The target was a halocyanin domain-containing protein from Halobacteria.

Target sequence: MYKTITSGRGNDYGNENETFDGWLDDVNNYTGVVDKMDVEQPEVVVGAEGNRGSFAFEPAAIKVSRGTTVKWVWTGEGGYHNVVDEGSSFESDLVQEEGSTFTHTFDSSGVYKYACTPHEALGMKGVIVVE

Starting binder sequence: SREEIIRAMNDQNLAIVAEYREKYAGNPAAMILLDSLSQSFEEYKDRPIESTESQLDFYERKLRRIIGDEADELFDRIYRVHDEAMAQ

Backbone model:
């Protein structure tokens, strides 16, 4: 992608961040959707550095193919975390132990907005884009 | 100041939760939720009061499955502290 001069607002060449209806607006580690469509089991770090502490999912947003199993892996930092879909299609337990994991297989295309329930208001949120 | 009001509210709530942590110290499932709730009050001491409401509903729902009606008593006390803080 060239660095370009943009004339306005919108999804121009100079604007790479999807907003997801504002879901990630308060997520300070969100830098764009990371393409993981060629990755057999993409991983998301739970309790990564971000949002003024260890209150991040890293990457905050990934894109995967239908049928992909995503694995969330806890750092053990930031206290108790969970992974909870806004649409209620998945929910992990509250866990704080380093190396704990949670998996979910995404069989349906769509945008899945999720959060850590204790830390949602601090910006601990993520997105899975399934294509 | 608003920060002082929020901090005082959270200190009161930490003390309330500490009573239940002592009472339920032998119940690992309850302790996970009570510990997480205590951590949330520490983490939110500088945040708007409104930002804790959905989390309180989450903890109340989960704790009721484990400790029954005593969750209602705990959260009635927490909500009273919250209401008093919001009235300032």
């Amino acid at each position: 992608m060239y660095k370009t001069i943009t004339s306005g607002r919108g999804n121009d060449y100079g604007n790479e961040n999807e907003t997801f209806d504002g879901w990630l607006d308060d997520v300070n580690n969100y830098t764009g959707v990371v393409d993981k469509m060629d990755v057999e089991q993409p991983e998301v770090v739970v309790g990564a550095e971000g949002n003024r502490g260890s209150f991040a999912f890293e990457p905050a947003a990934i894109k995967v193919s239908r049928g992909t199993t995503v694995k969330w892996v806890w750092t053990g930092e930031g206290g108790y975390h969970n992974v909870v879909d806004e649409g209620s299609s998945f929910e992990s337990d509250l866990v704080q132990e380093e190396g704990s994991t949670f998996t979910h297989t995404f069989d349906s295309s769509g945008v899945y907005k999720y959060a850590c329930t204790p830390h949602e208001a601090l910006g601990m949120k993520g997105v899975i884009v399934v294509e | 100041s608003r920060e002082e009001i929020i901090r005082a509210m959270n200190d009161q709530n930490l003390a309330i939760v500490a009573e239940y942590r002592e009472k339920y110290a032998g119940n690992p499932a309850a302790m996970i939720l009570l510990d997480s709730l205590s951590q949330s009050f520490e983490e939110y001491k500088d945040r708007p009061i409104e930002s804790t409401e959905s989390q309180l509903d989450f903890y109340e729902r989960k704790l009721r499955r484990i400790i029954g009606d005593e969750a209602d008593e705990l959260f009635d006390r927490i909500y009273r502290v919250h209401d008093e803080a919001m009235a300032q």

All structures and binding effects described here were computational predictions, with no experimental measurements behind them.

## Mutant 1: I32W

I32W was predicted to be severely damaging. In the parent sequence, the best design at any given point, Ile32 of the binder's second helix lay against target Tyr80. With tryptophan there, no reliable binding arrangement emerged, suggesting that the indole was too bulky for this contact.

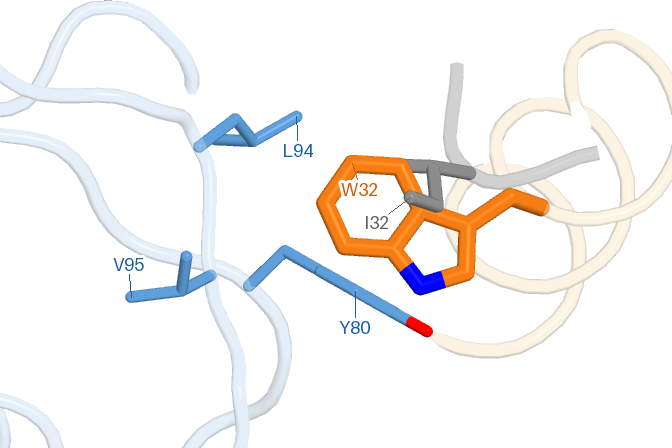
I32W near target Tyr80, Leu94 and Val95, with the old side chain gray, the new one orange and target residues blue. Dashes in these pictures mark polar contacts in a single prediction; the text goes by what most predictions agree on, which may be fewer bonds.

## Mutant 2: E43K

The E43K mutant was predicted to bind far worse. Binder Glu43, also on helix 2, had rested against target Phe55 and His119 and hydrogen-bonded to the histidine. Lysine reversed the charge and could not accept a hydrogen bond, which may explain why the mutant had no well-defined placement.

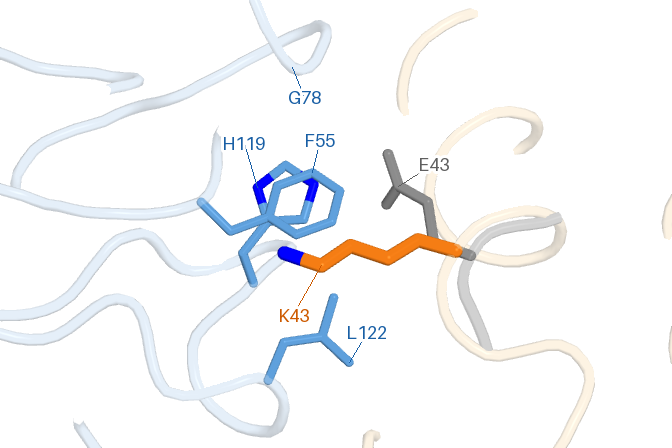
E43K, overlaid on the parent's pose, near target Phe55, Gly78, His119 and Leu122.

## Mutant 3: E43I

I​n silico, E43I underperformed the parent sequence. The binder adopted a different pose, in which Ile43 touched target Arg52, Phe55 and Leu122 but lacked the hydrogen bond to His119. Nonpolar contact apparently could not substitute for a polar interaction that helped position the helix.

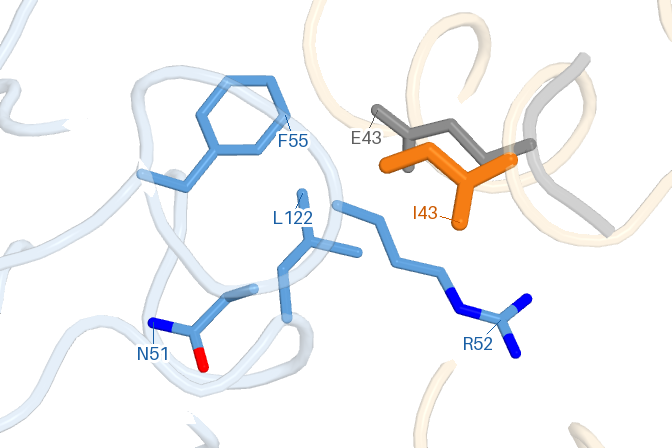
E43I near target Asn51, Arg52, Phe55 and Leu122, with the parent binder overlaid on the mutant's pose.

## Mutant 4: F58K

Replacement F58K was predicted to destabilize the complex greatly. Phe58, on the binder's third helix, had covered target Leu94 and Thr117. The lysine mutant could not be placed with confidence, perhaps because a flexible, charged chain was a poor substitute for a flat ring.

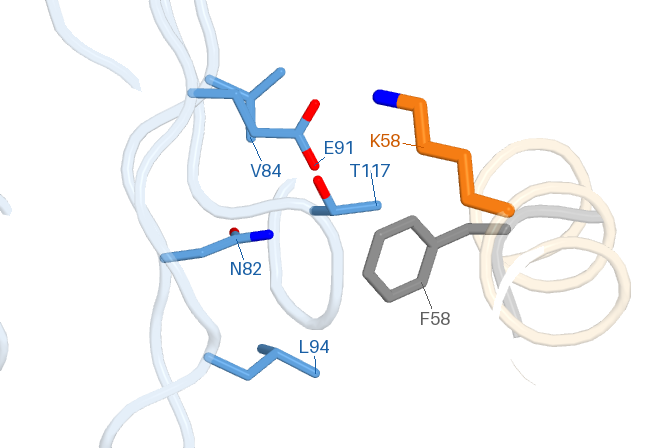
F58K, overlaid on the parent's pose, near target Glu91, Leu94 and Thr117.

## Mutant 5: F58Y

F58Y was predicted to be tolerated, without a clear gain, and Phe58 was retained. Tyrosine kept the contact with target Thr117 and hydrogen-bonded to Asn82, but no longer lay against Leu94. The new polar bond may simply have offset the lost hydrophobic contact.

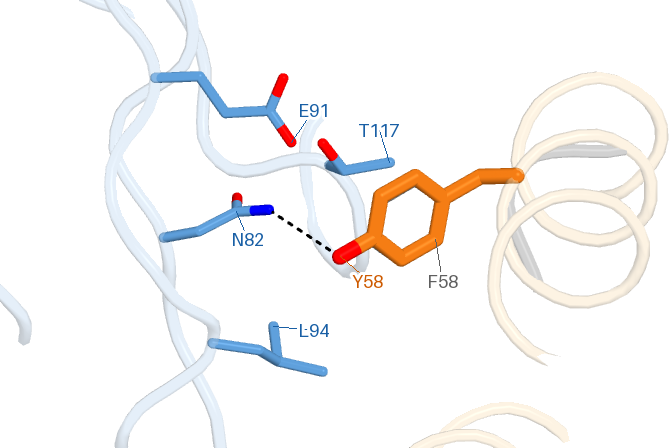
F58Y near target Asn82, Glu91, Leu94 and Thr117.

## Mutant 6: Q39W

For Q39W, the predicted effect was very harmful. Gln39 on binder helix 2 had only grazed target Gly79 and Tyr80, yet the mutant yielded no dependable model of the complex. A light contact need not mean spare room, and tryptophan probably crowded this target loop.

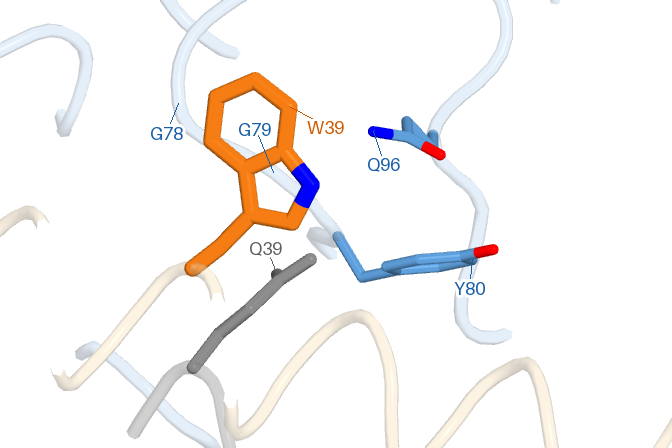
Q39W near target Gly78, Gly79, Tyr80 and Gln96.

## Mutant 7: S36I

Much worse binding was predicted for S36I. Binder Ser36 had sat against target Tyr80, one helical turn from Ile32. Isoleucine offered the ring more hydrophobic surface, but the binder's position became uncertain. The small serine may have allowed a close approach that a branched side chain prevented.

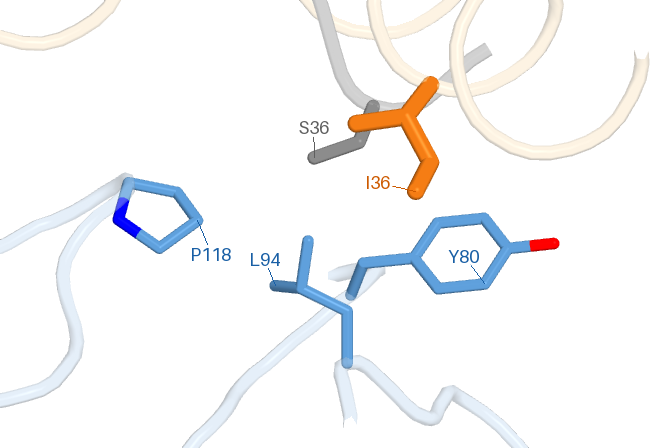
S36I near target Tyr80, Leu94 and Pro118.

## Mutant 8: F58L

F58L underperformed by a wide margin in silico. Leucine preserved the hydrophobicity of binder Phe58, but no convincing arrangement replaced the ring's contacts with target Leu94 and Thr117. Taken with the lysine and tyrosine mutants, this pointed to a need for a broad aromatic surface.

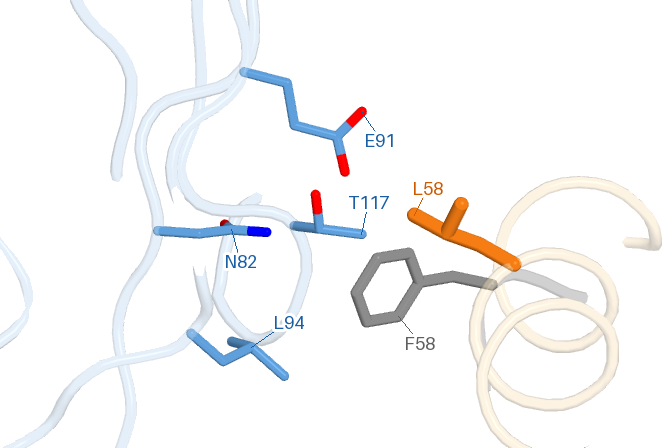
F58L, overlaid on the parent's pose, near target Asn82, Leu94 and Thr117.

## Mutant 9: Y59P

The Y59P replacement was predicted to be highly damaging. Binder Tyr59 had only brushed target Pro118, so the loss of that contact hardly explained the unresolved binding mode. Proline lacks a backbone amide hydrogen and more likely distorted helix 3, which also carried the contacting residues Gln55, Phe58 and Lys62.

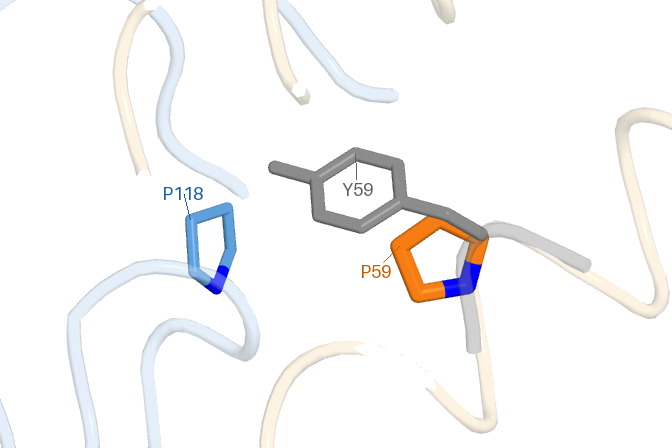
Y59P, overlaid on the parent's pose, near target Pro118.

## Mutant 10: I32A

With I32A, the binder was predicted to bind far worse. Alanine trimmed the side chain that had met target Tyr80 to a single methyl group, and no reliable pose remained. Position 32 seemed to need enough bulk to reach the ring, although less than tryptophan supplied.

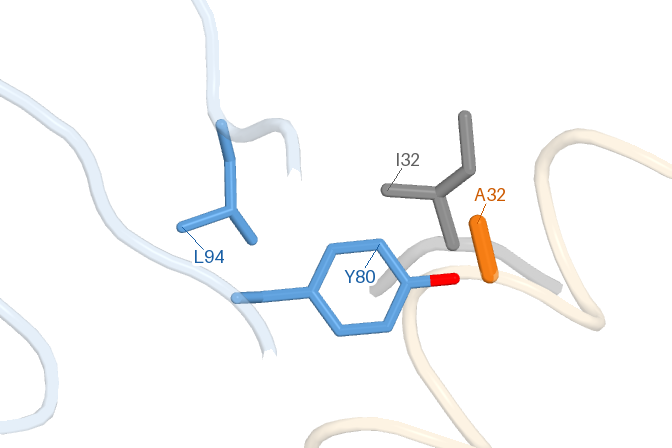
I32A near target Tyr80 and Leu94.

## Mutant 11: L33K

L33K was predicted to destabilize the complex strongly. Leu33 on binder helix 2 had made only marginal contact with target Leu94, and the mutant had no clear placement. The contacts did not explain so large an effect, though the charge may have disturbed the binder's own hydrophobic packing.

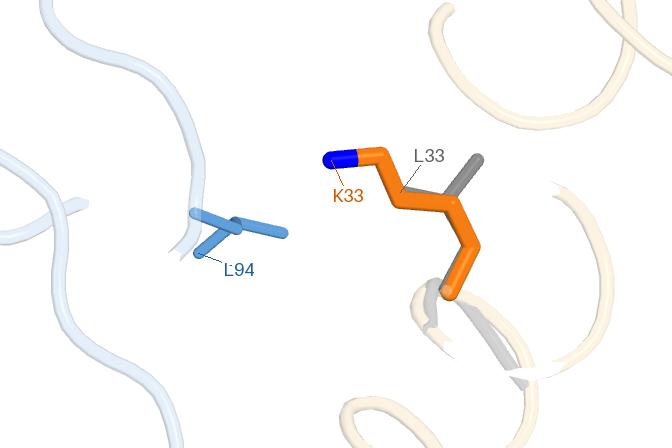
L33K, overlaid on the parent's pose, near target Leu94.

## Mutant 12: I32F

The prediction for I32F was that it would be very harmful. Exchanging binder Ile32 for a ring might have allowed stacking with target Tyr80, but no trustworthy arrangement was found. Together with the tryptophan and alanine mutants, this suggested a space suited to a medium-sized aliphatic group.

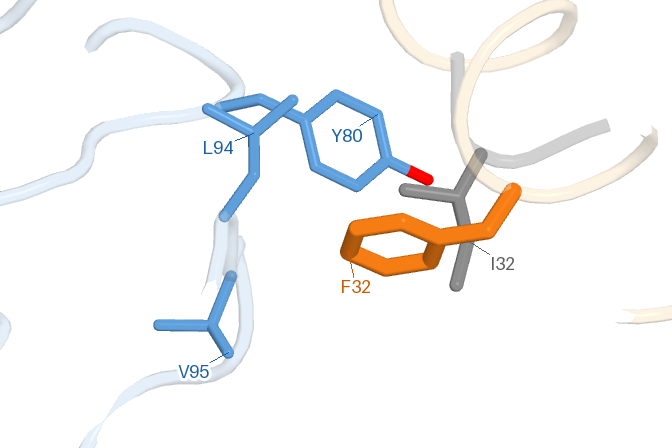
I32F near target Tyr80, Leu94 and Val95.

## Mutant 13: I49V

I49V was predicted to be highly advantageous, and the mutant became the parent sequence. Ile49, in the loop between binder helices 2 and 3, had made no consistent target contact, and valine only skimmed target Ala121 and Leu122.

The larger changes lay elsewhere. Binder Ser36 gained contact with target Leu94, while Gln39 settled against Gly79 and hydrogen-bonded to His119. Binder Gln55 lost its packing against Pro118, and Phe58 against Leu94. Removing one methylene group may thus have let helix 2 seat more closely, a benefit that the valine's own contacts did not explain.

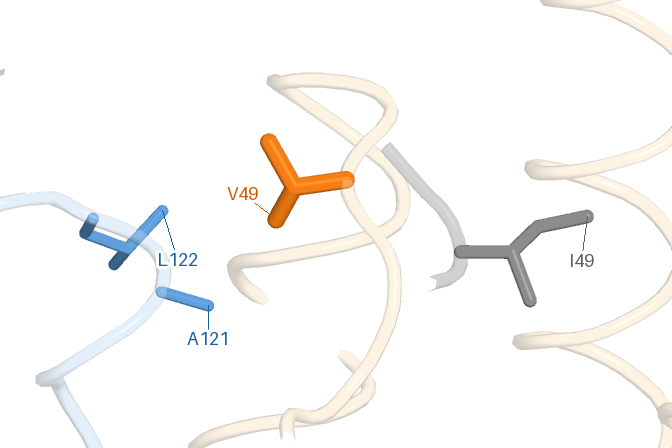
I49V near target Ala121 and Leu122, with the parent binder overlaid on the mutant's pose.

## Mutant 14: R47L

Against the new parent sequence, R47L was predicted to bind much worse. Arg47, at the end of binder helix 2, had touched target Arg52 and Leu122 and hydrogen-bonded to the backbones of Asn51 and Leu122. Leucine removed the like-charge pairing with Arg52 but kept only the packing against Leu122.

Binder Phe58 regained target Leu94, but Ser36, Ser40 and Thr52 lost their contacts with Leu94, Pro118 and Glu120, respectively. The arginine's hydrogen bonds apparently outweighed any repulsion and helped hold the wider interface in register.

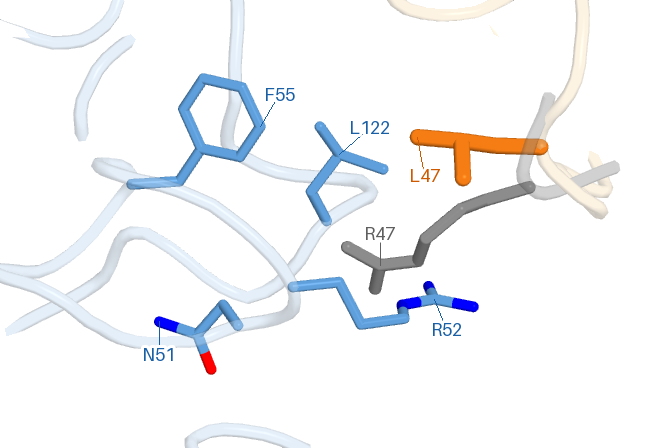
R47L near target Asn51, Arg52, Phe55 and Leu122.

## Mutant 15: S54R

S54R was predicted to stabilize the complex and was carried forward alongside I49V. Ser54, early in binder helix 3, had hydrogen-bonded to target Glu120. The longer, positively charged arginine formed salt bridges with both Glu86 and Glu120 and lay against Trp23. This match to an acidic patch probably outweighed the loss of binder Arg47's hydrogen bond to the target Leu122 backbone.

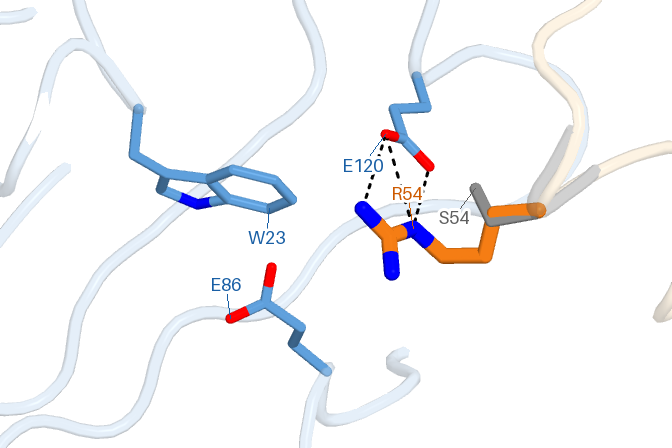
S54R near target Trp23, Glu86 and Glu120.

## Mutant 16: I32V

In the I49V/S54R parent sequence, I32V was predicted to be harmless but brought no clear benefit, so Ile32 stayed. Valine maintained the contact with target Tyr80 and also touched Leu94. Unlike the earlier replacements here, which were made in the starting design, it preserved isoleucine's branched aliphatic shape, a plausible reason for the tolerance.

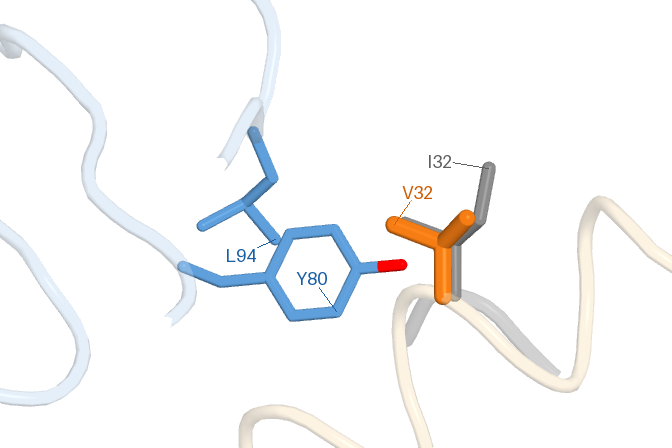
I32V near target Tyr80 and Leu94.

## Mutant 17: F58W

F58W left predicted binding essentially unchanged and was not adopted. In this parent sequence, binder Phe58 rested on target Thr117. Tryptophan kept that contact, extended to Leu94 and Glu91, and hydrogen-bonded to the glutamate. Binder Tyr59, however, lost its contact with Leu94, so the larger ring may have gained partly at its neighbor's expense.

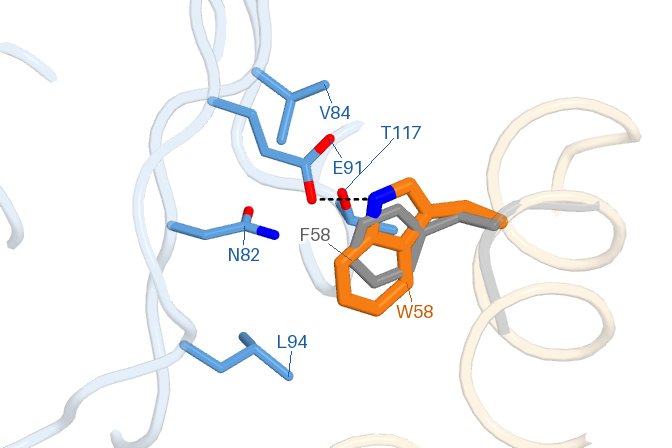
F58W near target Glu91, Leu94 and Thr117.

## What the predictions favored

The best design was I49V/S54R, which had a confidently modelled interface and was predicted to bind far better than the starting binder.

Final binder sequence: SREEIIRAMNDQNLAIVAEYREKYAGNPAAMILLDSLSQSFEEYKDRPVESTERQLDFYERKLRRIIGDEADELFDRIYRVHDEAMAQ

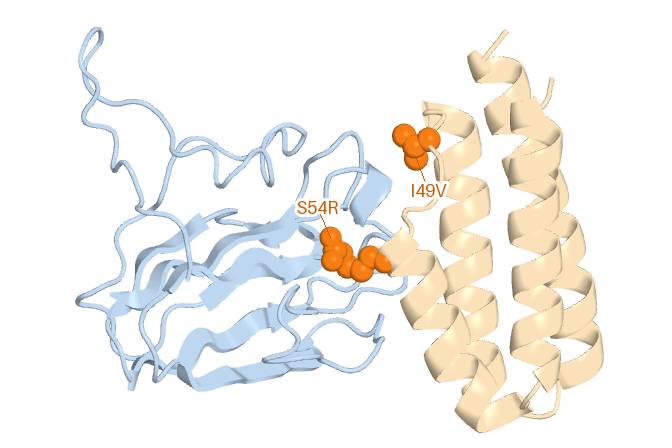
The final complex, with the target pale blue, the binder pale orange and the I49V/S54R side chains as orange spheres.

Along binder helix 2, the predictions favored a close fit to the target's loops. Target Tyr80 was best met by isoleucine or valine at position 32 and a small serine at 36. Gln39 hydrogen-bonded to the backbones of target Gly78 and Tyr80 in the final model, Glu43 to His119, and Arg47 to the backbone of Asn51. Binder Ser40 and Tyr44, neither of them varied, covered the target's Pro118, Ala121 and Leu122.

In the binder loop, valine was preferred to isoleucine at position 49, beside target Ala121. On helix 3, the predictions favored arginine at 54 for target Glu86, Glu120 and Trp23, and any of the three aromatic residues tested at 58 for Thr117. Binder Tyr59 lay against Leu94 and Thr117, and the untested Lys62 paired with Glu91.

The predictions disfavored aromatic rings or alanine at binder position 32, added bulk at 36 or 39, lysine at 33, lysine or leucine at 58, and proline at 59. They also argued against giving up the hydrogen-bonding side chains at 43 and 47, even for hydrophobic contact or relief from a nearby like charge.